# Designing a minibinder for GTP cyclohydrolase 1, swap by swap

The target was GTP cyclohydrolase 1 from *Xylella fastidiosa*.

Target sequence: MDHSKQQNASITQAQAEEAVRTLLRWAGEDPTREGLLDTPRRVVEAYGDWFSGYREDPHDYLQRTFEEISCYDEMIVLRNITYESHCEHHMAPIIGKVHVGYLPNGKVVGISKLARVVESYARRFQIQEKMTAQIAACIQDTLTPRGVGVVIEGAHACMTTRGIHKRGVSMVTSKMLGTFREDARTRAEFLQFIEVGTNVIDL

Starting minibinder: GSGLSDMTVYMQFDGRMVVFKNNGKSFDDFYKREKERFKKEDPDFDFDKFWNKHKDFFKRLWDDI

Folding the sequences together gives this model.
Amino acid sequence: MDHSKQQNASITQAQAEEAVRTLLRWAGEDPTREGLLDTPRRVVEAYGDWFSGYREDPHDYLQRTFEEISCYDEMIVLRNITYESHCEHHMAPIIGKVHVGYLPNGKVVGISKLARVVESYARRFQIQEKMTAQIAACIQDTLTPRGVGVVIEGAHACMTTRGIHKRGVSMVTSKMLGTFREDARTRAEFLQFIEVGTNVIDL
Amino acid sequence: GSGLSDMTVYMQFDGRMVVFKNNGKSFDDFYKREKERFKKEDPDFDFDKFWNKHKDFFKRLWDDI
């Protein structure tokens, strides 16, 4: 619980709201006009949800494992974990999908736990490449699997609003560890799982 | 997390792919969906024997979603 306590200990809500008013004025707006009167409060309160990942340690989600299938050794693939994040460069939204695969080596976690790890890292100011590596490392460090693959597809508002026109642009980043890095067949199988069925409705 | 409820999980059992999808439906709906999917793939497969072999574990995985 490294960042959230530092944030909350030194800053009041009133101080955060005034910072938002300052940014509104810098942008050329009047924060006293009717449409913006509640905007500072709404932004500050939304930050509590958007950045809740700073109040968590994602490793905690992976501590409980299923003992009765500890010998399970097939690839487990989680596909289409939707996420929302914010780019640390300009604080602009990122929306996208994360795909995770791992080959267990004695430890299998509940299905929702990996999605919670993703959400915890996403609810921070992020760099997509860093987030990809953080998720992979968290899985590697806690489950010690034979291999891990993480692929992130992100649409970055800062790229579409500051120079790169939106034409379905998505940044794709990946991190492959262990057998996913070393064995092309394992990696190809994972990539097939995450590319197949983008048009499959409800399976 | 509610924002992540649309994910799909793929796991193999006895060489057969089981697809877990949390879309607000019940475990019974999961059974029915997988039975129909298996039937389309291999109409002669004894799905209920396969399901009964693994269903306690499937239920645990499903309840974790």
């Amino acid at each position: 619980m490294d960042h959230s306590k530092q944030q909350n200990a030194s800053i009041t809500q009133a101080q955060a709201e005034e910072a938002v008013r300052t940014l509104l004025r810098w942008a050329g707006e009047d924060p006293t006009r009717e449409g913006l009167l509640d905007t500072p409060r709404r932004v500050v309160e939304a930050y509590g949800d958007w950045f809740s990942g700073y109040r968590e340690d994602p490793h905690d989600y992976l501590q409980r494992t299923f003992e009765e299938i500890s010998c399970y050794d097939e690839m487990i693939v989680l596909r289409n974990i939707t996420y929302e994040s914010h780019c640390e460069h300009h604080m602009a939204p990122i929306i996208g999908k994360v795909h995770v695969g791992y080959l267990p080596n004695g430890k299998v976690v509940g299905i929702s736990k990996l999605a919670r790890v993703v959400e915890s890292y996403a609810r921070r100011f992020q760099i997509q490449e860093k987030m990809t590596a953080q998720i992979a490392a968290c899985i590697q460090d806690t489950l010690t699997p034979r291999g891990v693959g993480v692929v992130i597809e992100g649409a970055h508002a800062c790229m579409t609003t500051r120079g790169i026109h939106k034409r379905g642009v998505s940044m794709v980043t990946s991190k492959m560890l262990g057998t996913f890095r070393e064995d092309a067949r394992t990696r190809a199988e994972f990539l097939q799982f995450i590319e197949v069925g983008t048009n499959v409705i409800d399976l | 997390g509610s924002g992540l409820s649309d994910m799909t999980v793929y796991m193999q059992f006895d060489g057969r792919m089981v697809v877990f999808k949390n879309n607000g439906k019940s475990f019974d709906d999961f059974y029915k969906r997988e039975k129909e999917r298996f039937k389309k793939e291999d109409p002669d497969f004894d799905f209920d024997k396969f399901w009964n072999k693994h269903k306690d574990f499937f239920k645990r995985l499903w309840d974790d979603i």

Every structure and outcome here came from a prediction model, not from a laboratory measurement.

## 1. V9Y/R60F/D64Q

In the starting binder, Val9 rested on the target's Leu78 and Ile111. Arg60 touched target Phe66 and formed a salt bridge with Glu68, while Asp64 hydrogen-bonded to target Ile111 and Ser112.

The variant ranked far worse and was dropped. The model could not place it reliably. Tyrosine may have been too bulky for valine's spot, but two polar contacts were at stake too.

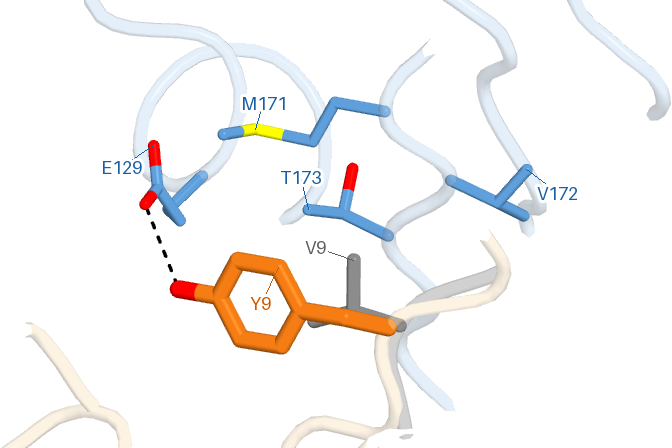
V9Y near target Glu129, Met171, Val172 and Thr173, with the old binder overlaid on the new pose (old side chain gray, new orange, target residues blue). Dashes in these pictures mark polar contacts in a single prediction; the text follows the consensus of the predictions, so the two can differ.

## 2. L61F

Leu61, on the binder's second helix, lay against target Phe66 and Ile111. The calculation favored the swap, making this the best design so far. Phe61 kept both partners and reached target Gly110, so the ring probably covered this hydrophobic patch more fully.

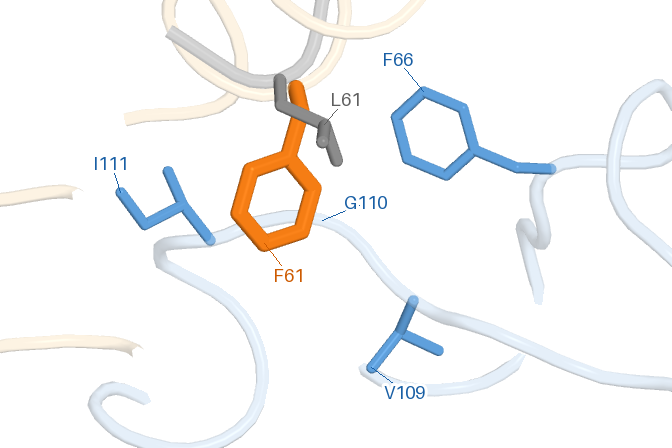
L61F beside target Phe66, Val109, Gly110 and Ile111.

## 3. T8E

Thr8, on the binder's first strand, paired backbone to backbone with target Arg79. Glutamate ranked worse and was not kept. It preserved the pairing and added a salt bridge to Arg79, but binder Met7 lost target Leu78 and binder Arg60 lost target Phe66. Those losses may have outweighed the charge pair.

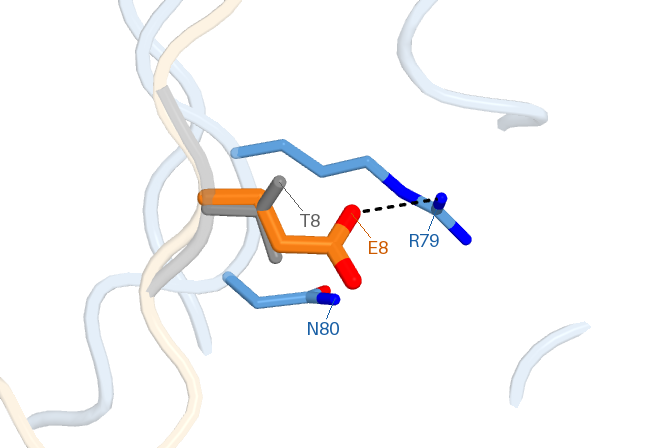
T8E next to target Arg79 and Asn80.

## 4. T8M/W62Y/I65G

Binder Thr8 held target Arg79 through its backbone, while Trp62 and Ile65 only grazed the target around Ile111. This variant ranked slightly better, and all three swaps were carried forward.

Met8 laid its side chain along Arg79, whose hydrocarbon stem offers a nonpolar surface. That may have helped, though no swap was isolated. Tyr62 and Gly65 hardly met the target.

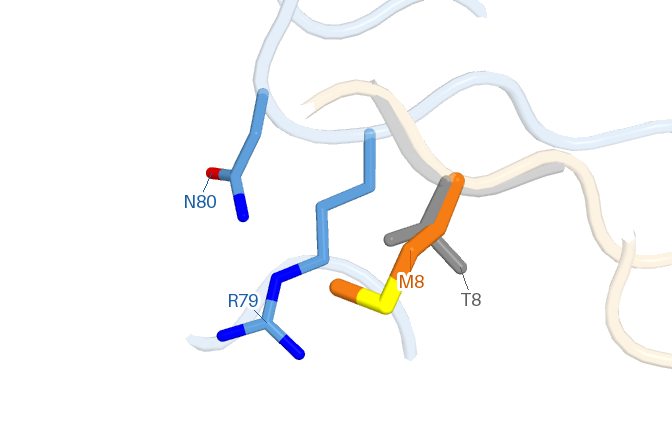
T8M alongside target Arg79 and Asn80.

## 5. M7A/Q12K

Binder Met7 sat on target Ile81 and Ile111, and Gln12 met target Tyr72 and Glu74. The pair was disfavored by the calculation. Lys12 kept glutamine's contacts, whereas Ala7 reached only Ile81, suggesting a cost from lost hydrophobic bulk.

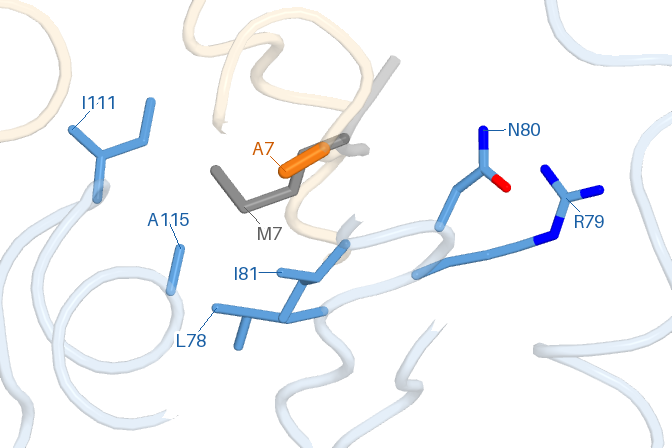
M7A among target Leu78, Ile81, Ile111 and Ala115.

## 6. Y10I/R60K/D64N

Binder Tyr10 covered target Val77, Arg79 and Phe193, and Arg60 met target Phe66 and Glu68. Asp64 made polar bonds to target Ile111, Ser112 and Lys113.

By the model, this variant was less likely to bind. Ile10 kept its backbone pairing, but its side chain reached only Phe193. Lys60 retained the salt bridge and left Phe66, and Asn64 gave up aspartate's bonds. Any of these losses could have mattered.

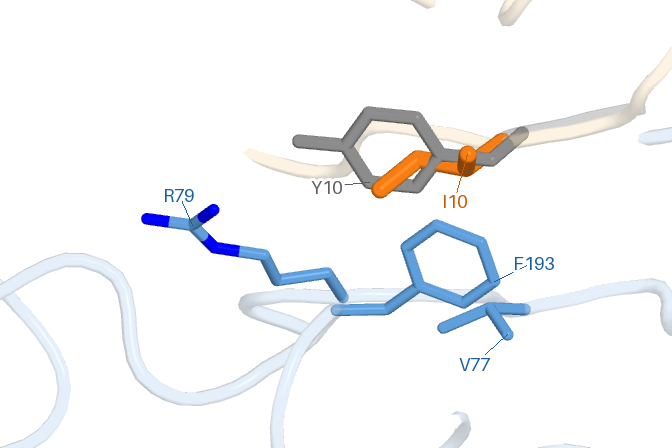
Y10I facing target Val77, Arg79 and Phe193.

## 7. M8T/G65I

These swaps restored two starting residues. Binder Met8 had lain along target Arg79, and Gly65 had skimmed target Arg64 and Phe66. The reversal ranked worse. Ile65 gained target Ile111, but Thr8 kept only the backbone bond and binder Asp64 lost its salt bridge to target Lys113, perhaps a poor trade.

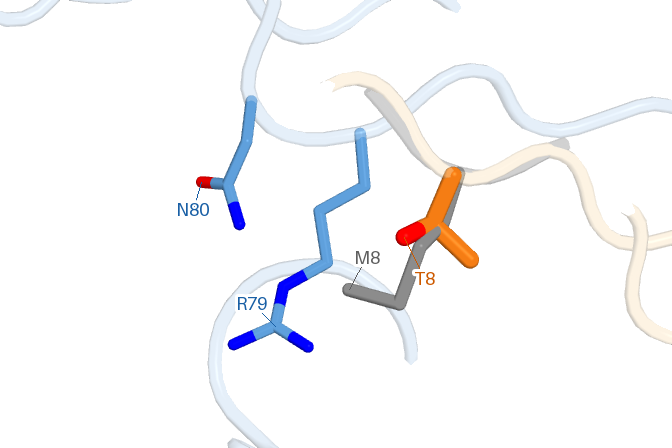
M8T by target Arg79 and Asn80.

## 8. M17A/F20V

On the binder's second strand, Met17 touched target Phe193 and Phe20 touched target Ile111. The ranking was essentially unchanged, and neither swap was kept. Ala17 lost Phe193 while Val20 still reached Ile111, so bulk seemed dispensable at these positions.

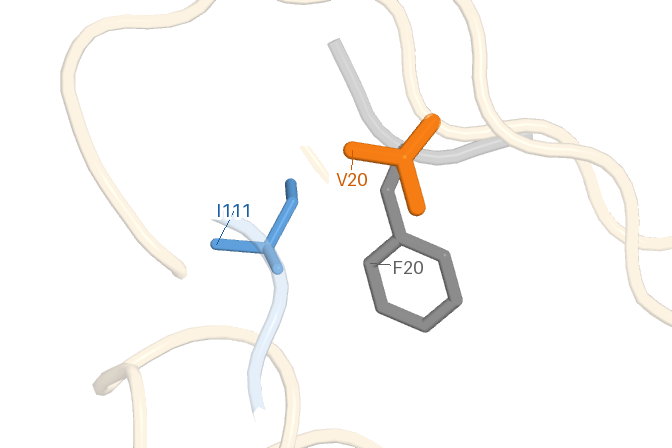
F20V with target Ile111.

## 9. M8T/Y10F/D14M

Binder Met8 and Tyr10 both leaned on target Arg79, while Asp14 had no consistent partner. The variant came out about level with the best design so far, which stayed in place.

Thr8 lost the side-chain contact and Met14 found no steady one. Phe10 still covered target Val77, Arg79 and Phe193, hinting that tyrosine's hydroxyl contributed little.

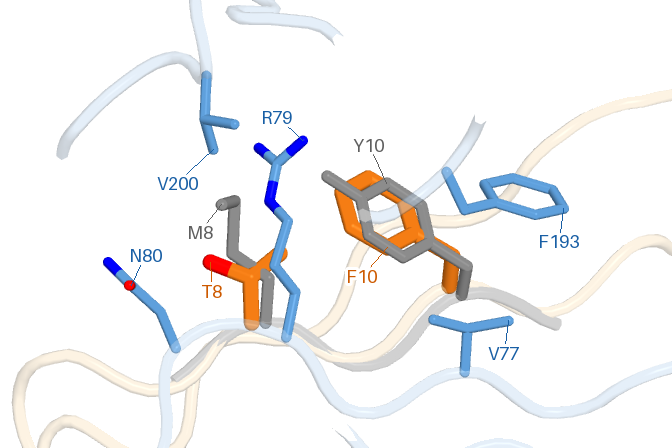
Y10F and M8T near target Val77, Arg79, Asn80 and Phe193.

## 10. Y10F/D64R

Binder Tyr10 spanned target Val77, Arg79 and Phe193, and Asp64 bonded to target Ile111, Ser112 and Lys113. The calculation slightly disfavored this combination. Phe10 preserved the ring's contacts. Arg64 lost the salt bridge and sat near the target's own Arg64, so repulsion between positive charges was a plausible cost.

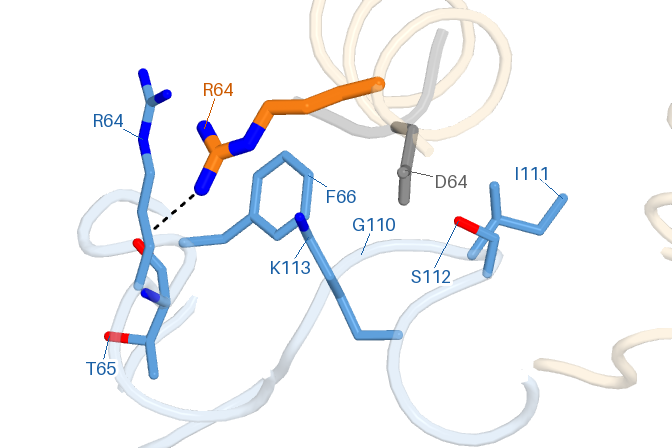
D64R amid target Arg64, Thr65, Phe66, Ile111 and Lys113.

## 11. F13Y

Binder Phe13 nestled against target Ile69 and Tyr72. With just one added hydroxyl, the variant ranked far worse. No trustworthy pose emerged to show why. Possibly the ring's tip sat where an oxygen had neither room nor a hydrogen-bond partner.

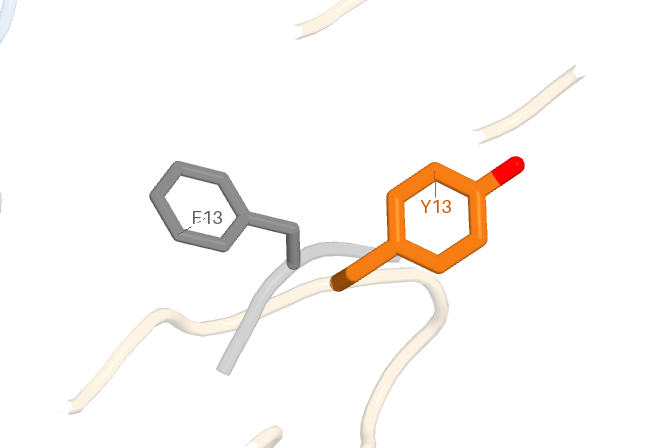
F13Y with the old binder overlaid on the new pose and no target residue near enough to draw.

## 12. V9S/F13Y/D64K

Binder Val9 touched target Leu78 and Ile111, Phe13 touched target Ile69 and Tyr72, and Asp64 paired with target Lys113. The model rated this variant far less likely to bind, and its placement was uncertain. F13Y had been very costly alone, so the result said little about the other swaps.

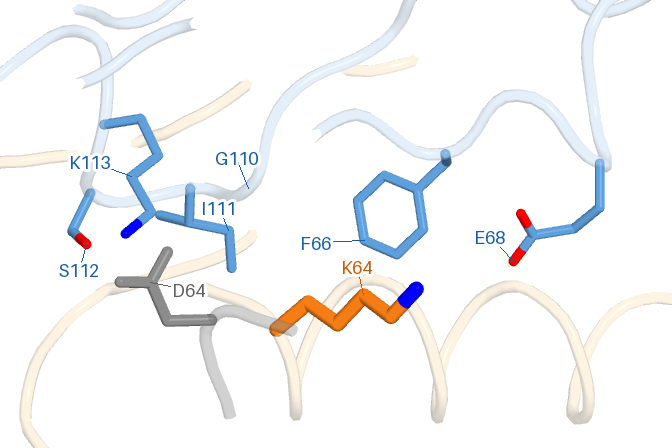
D64K with target Phe66, Glu68, Ile111, Ser112 and Lys113.

## 13. S2R/G3N/F20W

Binder Ser2 brushed target Thr82 and Glu119, Gly3 bonded to the Thr82 backbone, and Phe20 met target Ile111. Together the swaps ranked worse.

Arg2 stayed peripheral, Asn3 added target Ile81 and Ala115, and Trp20 kept Ile111. However, binder Met7, Met8 and Met11 each lost a contact, so the larger residues may have nudged the first strand.

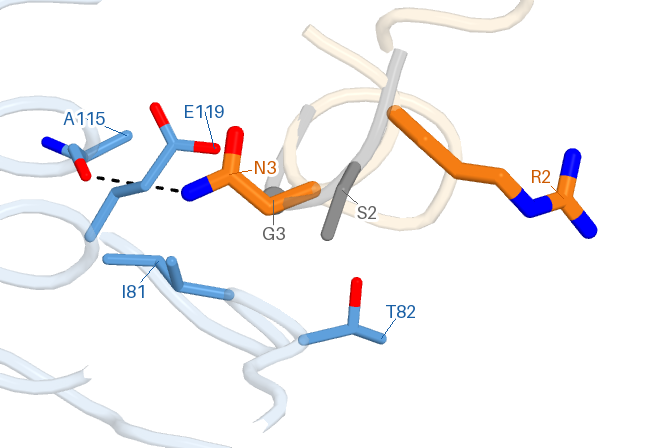
G3N and S2R around target Ile81, Thr82, Ala115 and Glu119.

## 14. V9Y/R60Y/G65Q

Binder Val9 lay on target Leu78 and Ile111, Arg60 engaged target Phe66 and Glu68, and Gly65 made only glancing contact. The calculation strongly disfavored the variant and gave no dependable pose. As in variant 1, crowding at position 9 and removal of the Arg60 salt bridge were suspects that could not be separated.

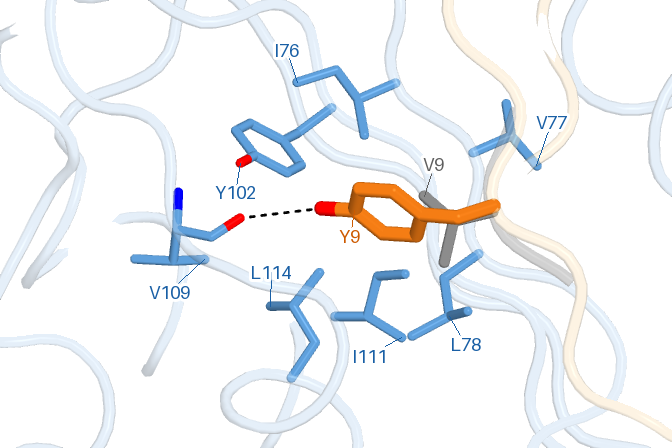
V9Y among target Ile76, Val77, Leu78 and Ile111.

## 15. G3S/D64W

Binder Gly3 paired with the backbone of target Thr82, and Asp64 held its polar network with target Ile111, Ser112 and Lys113. This variant was more likely to bind, by the model, and became the best design so far.

Ser3 kept the backbone bond, while Trp64 simply rested on Ile111. Burying a ring may have cost less than stripping water from a charge, although the serine could also have contributed.

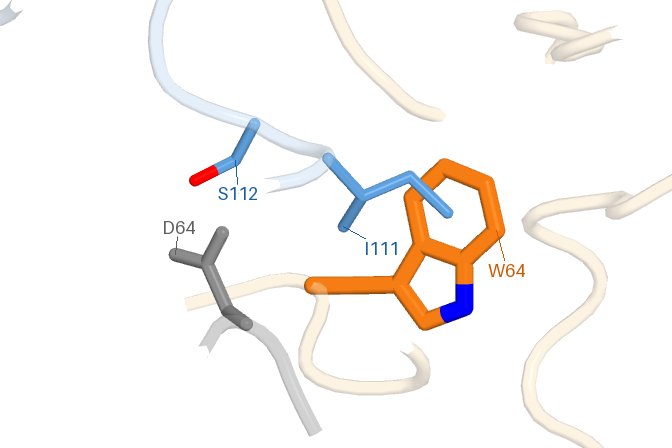
D64W by target Ile111 and Ser112, with the old binder overlaid on the new pose.

## 16. F61R

Binder Phe61 covered target Phe66, Gly110 and Ile111. Arginine ranked far worse. It touched target Phe66 and Val108 and bonded to the Val109 backbone, but left Gly110 and Ile111. That bond probably could not repay placing a charge in hydrophobic surroundings.

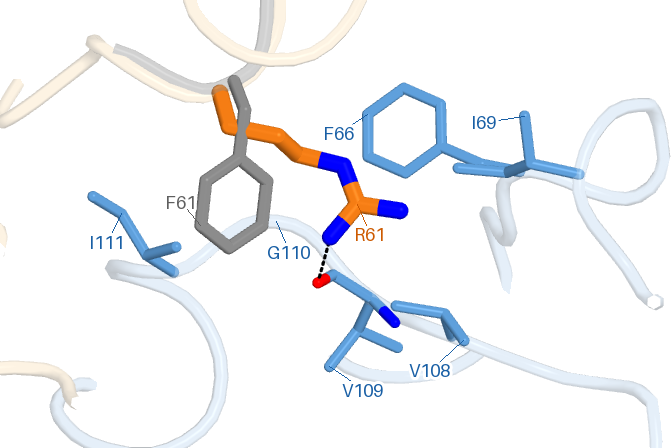
F61R against target Phe66, Val108, Val109, Gly110 and Ile111.

## 17. Y10F/W64D

Binder Tyr10 by now also hydrogen-bonded to target Arg79, and Trp64 lay on target Ile111. The result ranked slightly worse. Phe10 lost that hydrogen bond, while Asp64 regained its polar network. This fit a modest preference for tryptophan, though the missing hydroxyl could also explain it.

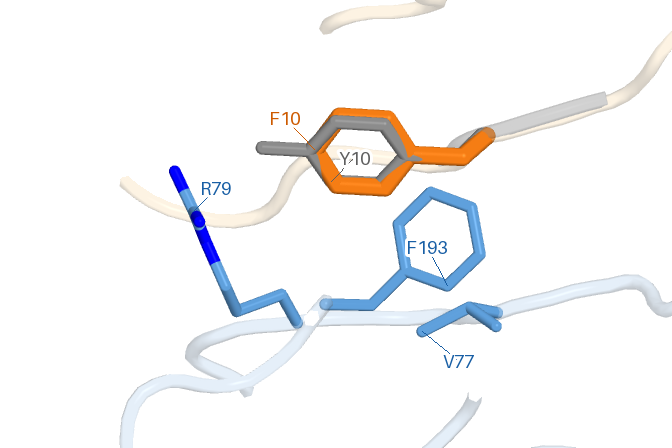
Y10F beside target Val77, Arg79 and Phe193.

## 18. M8E/F61Y

Binder Met8 paired with the backbone of target Arg79, and Phe61 sat on target Phe66, Gly110 and Ile111. The swaps were heavily disfavored by the calculation.

Glu8 formed a salt bridge with Arg79, and Tyr61 kept the ring's contacts while bonding to the target's Val109 backbone. Those contacts did not explain the drop; burying a hydroxyl may have been costly.

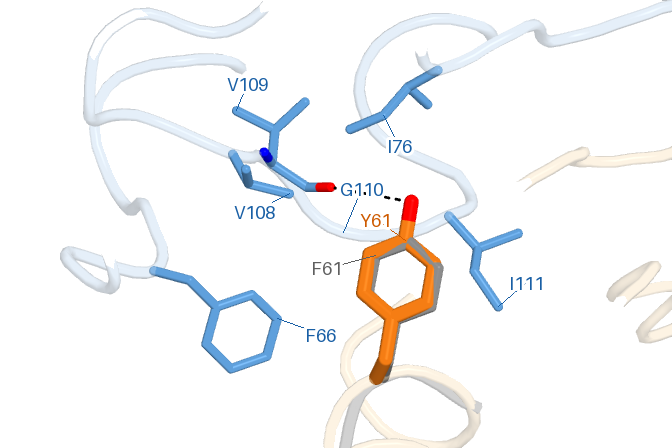
F61Y near target Phe66, Val109, Gly110 and Ile111.

## 19. D6N/M8E/Y10I

Binder Asp6 lightly touched target Arg79, Asn80 and Thr82. Met8 and Tyr10 paired with the target strand at Arg79 and Val77. The variant ranked slightly better and was kept.

Asn6 remained marginal. Glu8 both lay along Arg79 and formed a salt bridge with it, and Ile10 touched target Arg79 and Phe193. Both residues had appeared in disfavored variants, so their value probably depended on their neighbors.

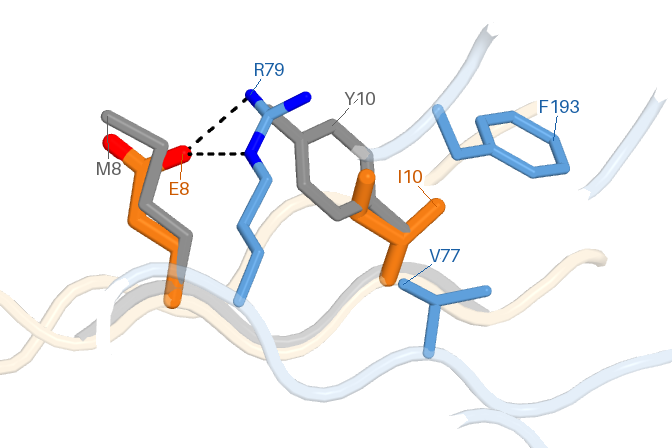
Y10I and M8E facing target Val77, Arg79 and Phe193.

## The final design

Variant 19 was the overall best and ranked far better than the start. It carried G3S/D6N/T8E/Y10I/L61F/W62Y/D64W/I65G.

Final sequence: GSSLSNMEVIMQFDGRMVVFKNNGKSFDDFYKREKERFKKEDPDFDFDKFWNKHKDFFKRFYDWG

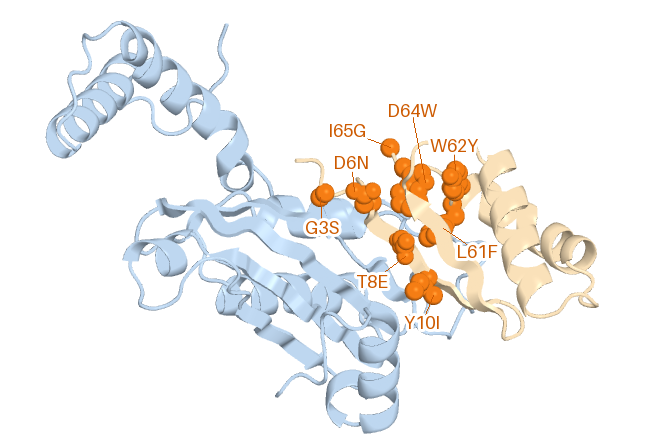
The final complex, with the target pale blue, the binder pale orange and side chains that differ from the start as orange spheres.

## What this target wants from a binder

The predictions favored a binder strand whose positions 8 and 10 paired with the backbone of target Arg79 and Val77. Those side chains could vary, with glutamate and isoleucine favored only together with Asn6. Nearby, nonpolar Met7 and Val9 covered target Leu78, Ile81 and Ile111, and Met11 and Phe13 met target Tyr72.

On the binder's helix, Phe61 against target Phe66, Gly110 and Ile111 was the clearest single gain. Arg60 supplied a positive partner for target Glu68, and tryptophan appeared to suit position 64, though neither position was tested alone.

The predictions argued most directly against a hydroxyl on Phe13 and arginine at position 61. Combined swaps also cautioned against tyrosine at 9 or 61 and alanine at 7. An added hydrogen bond or salt bridge was no guarantee of better predicted binding, especially when hydrophobic contact was lost.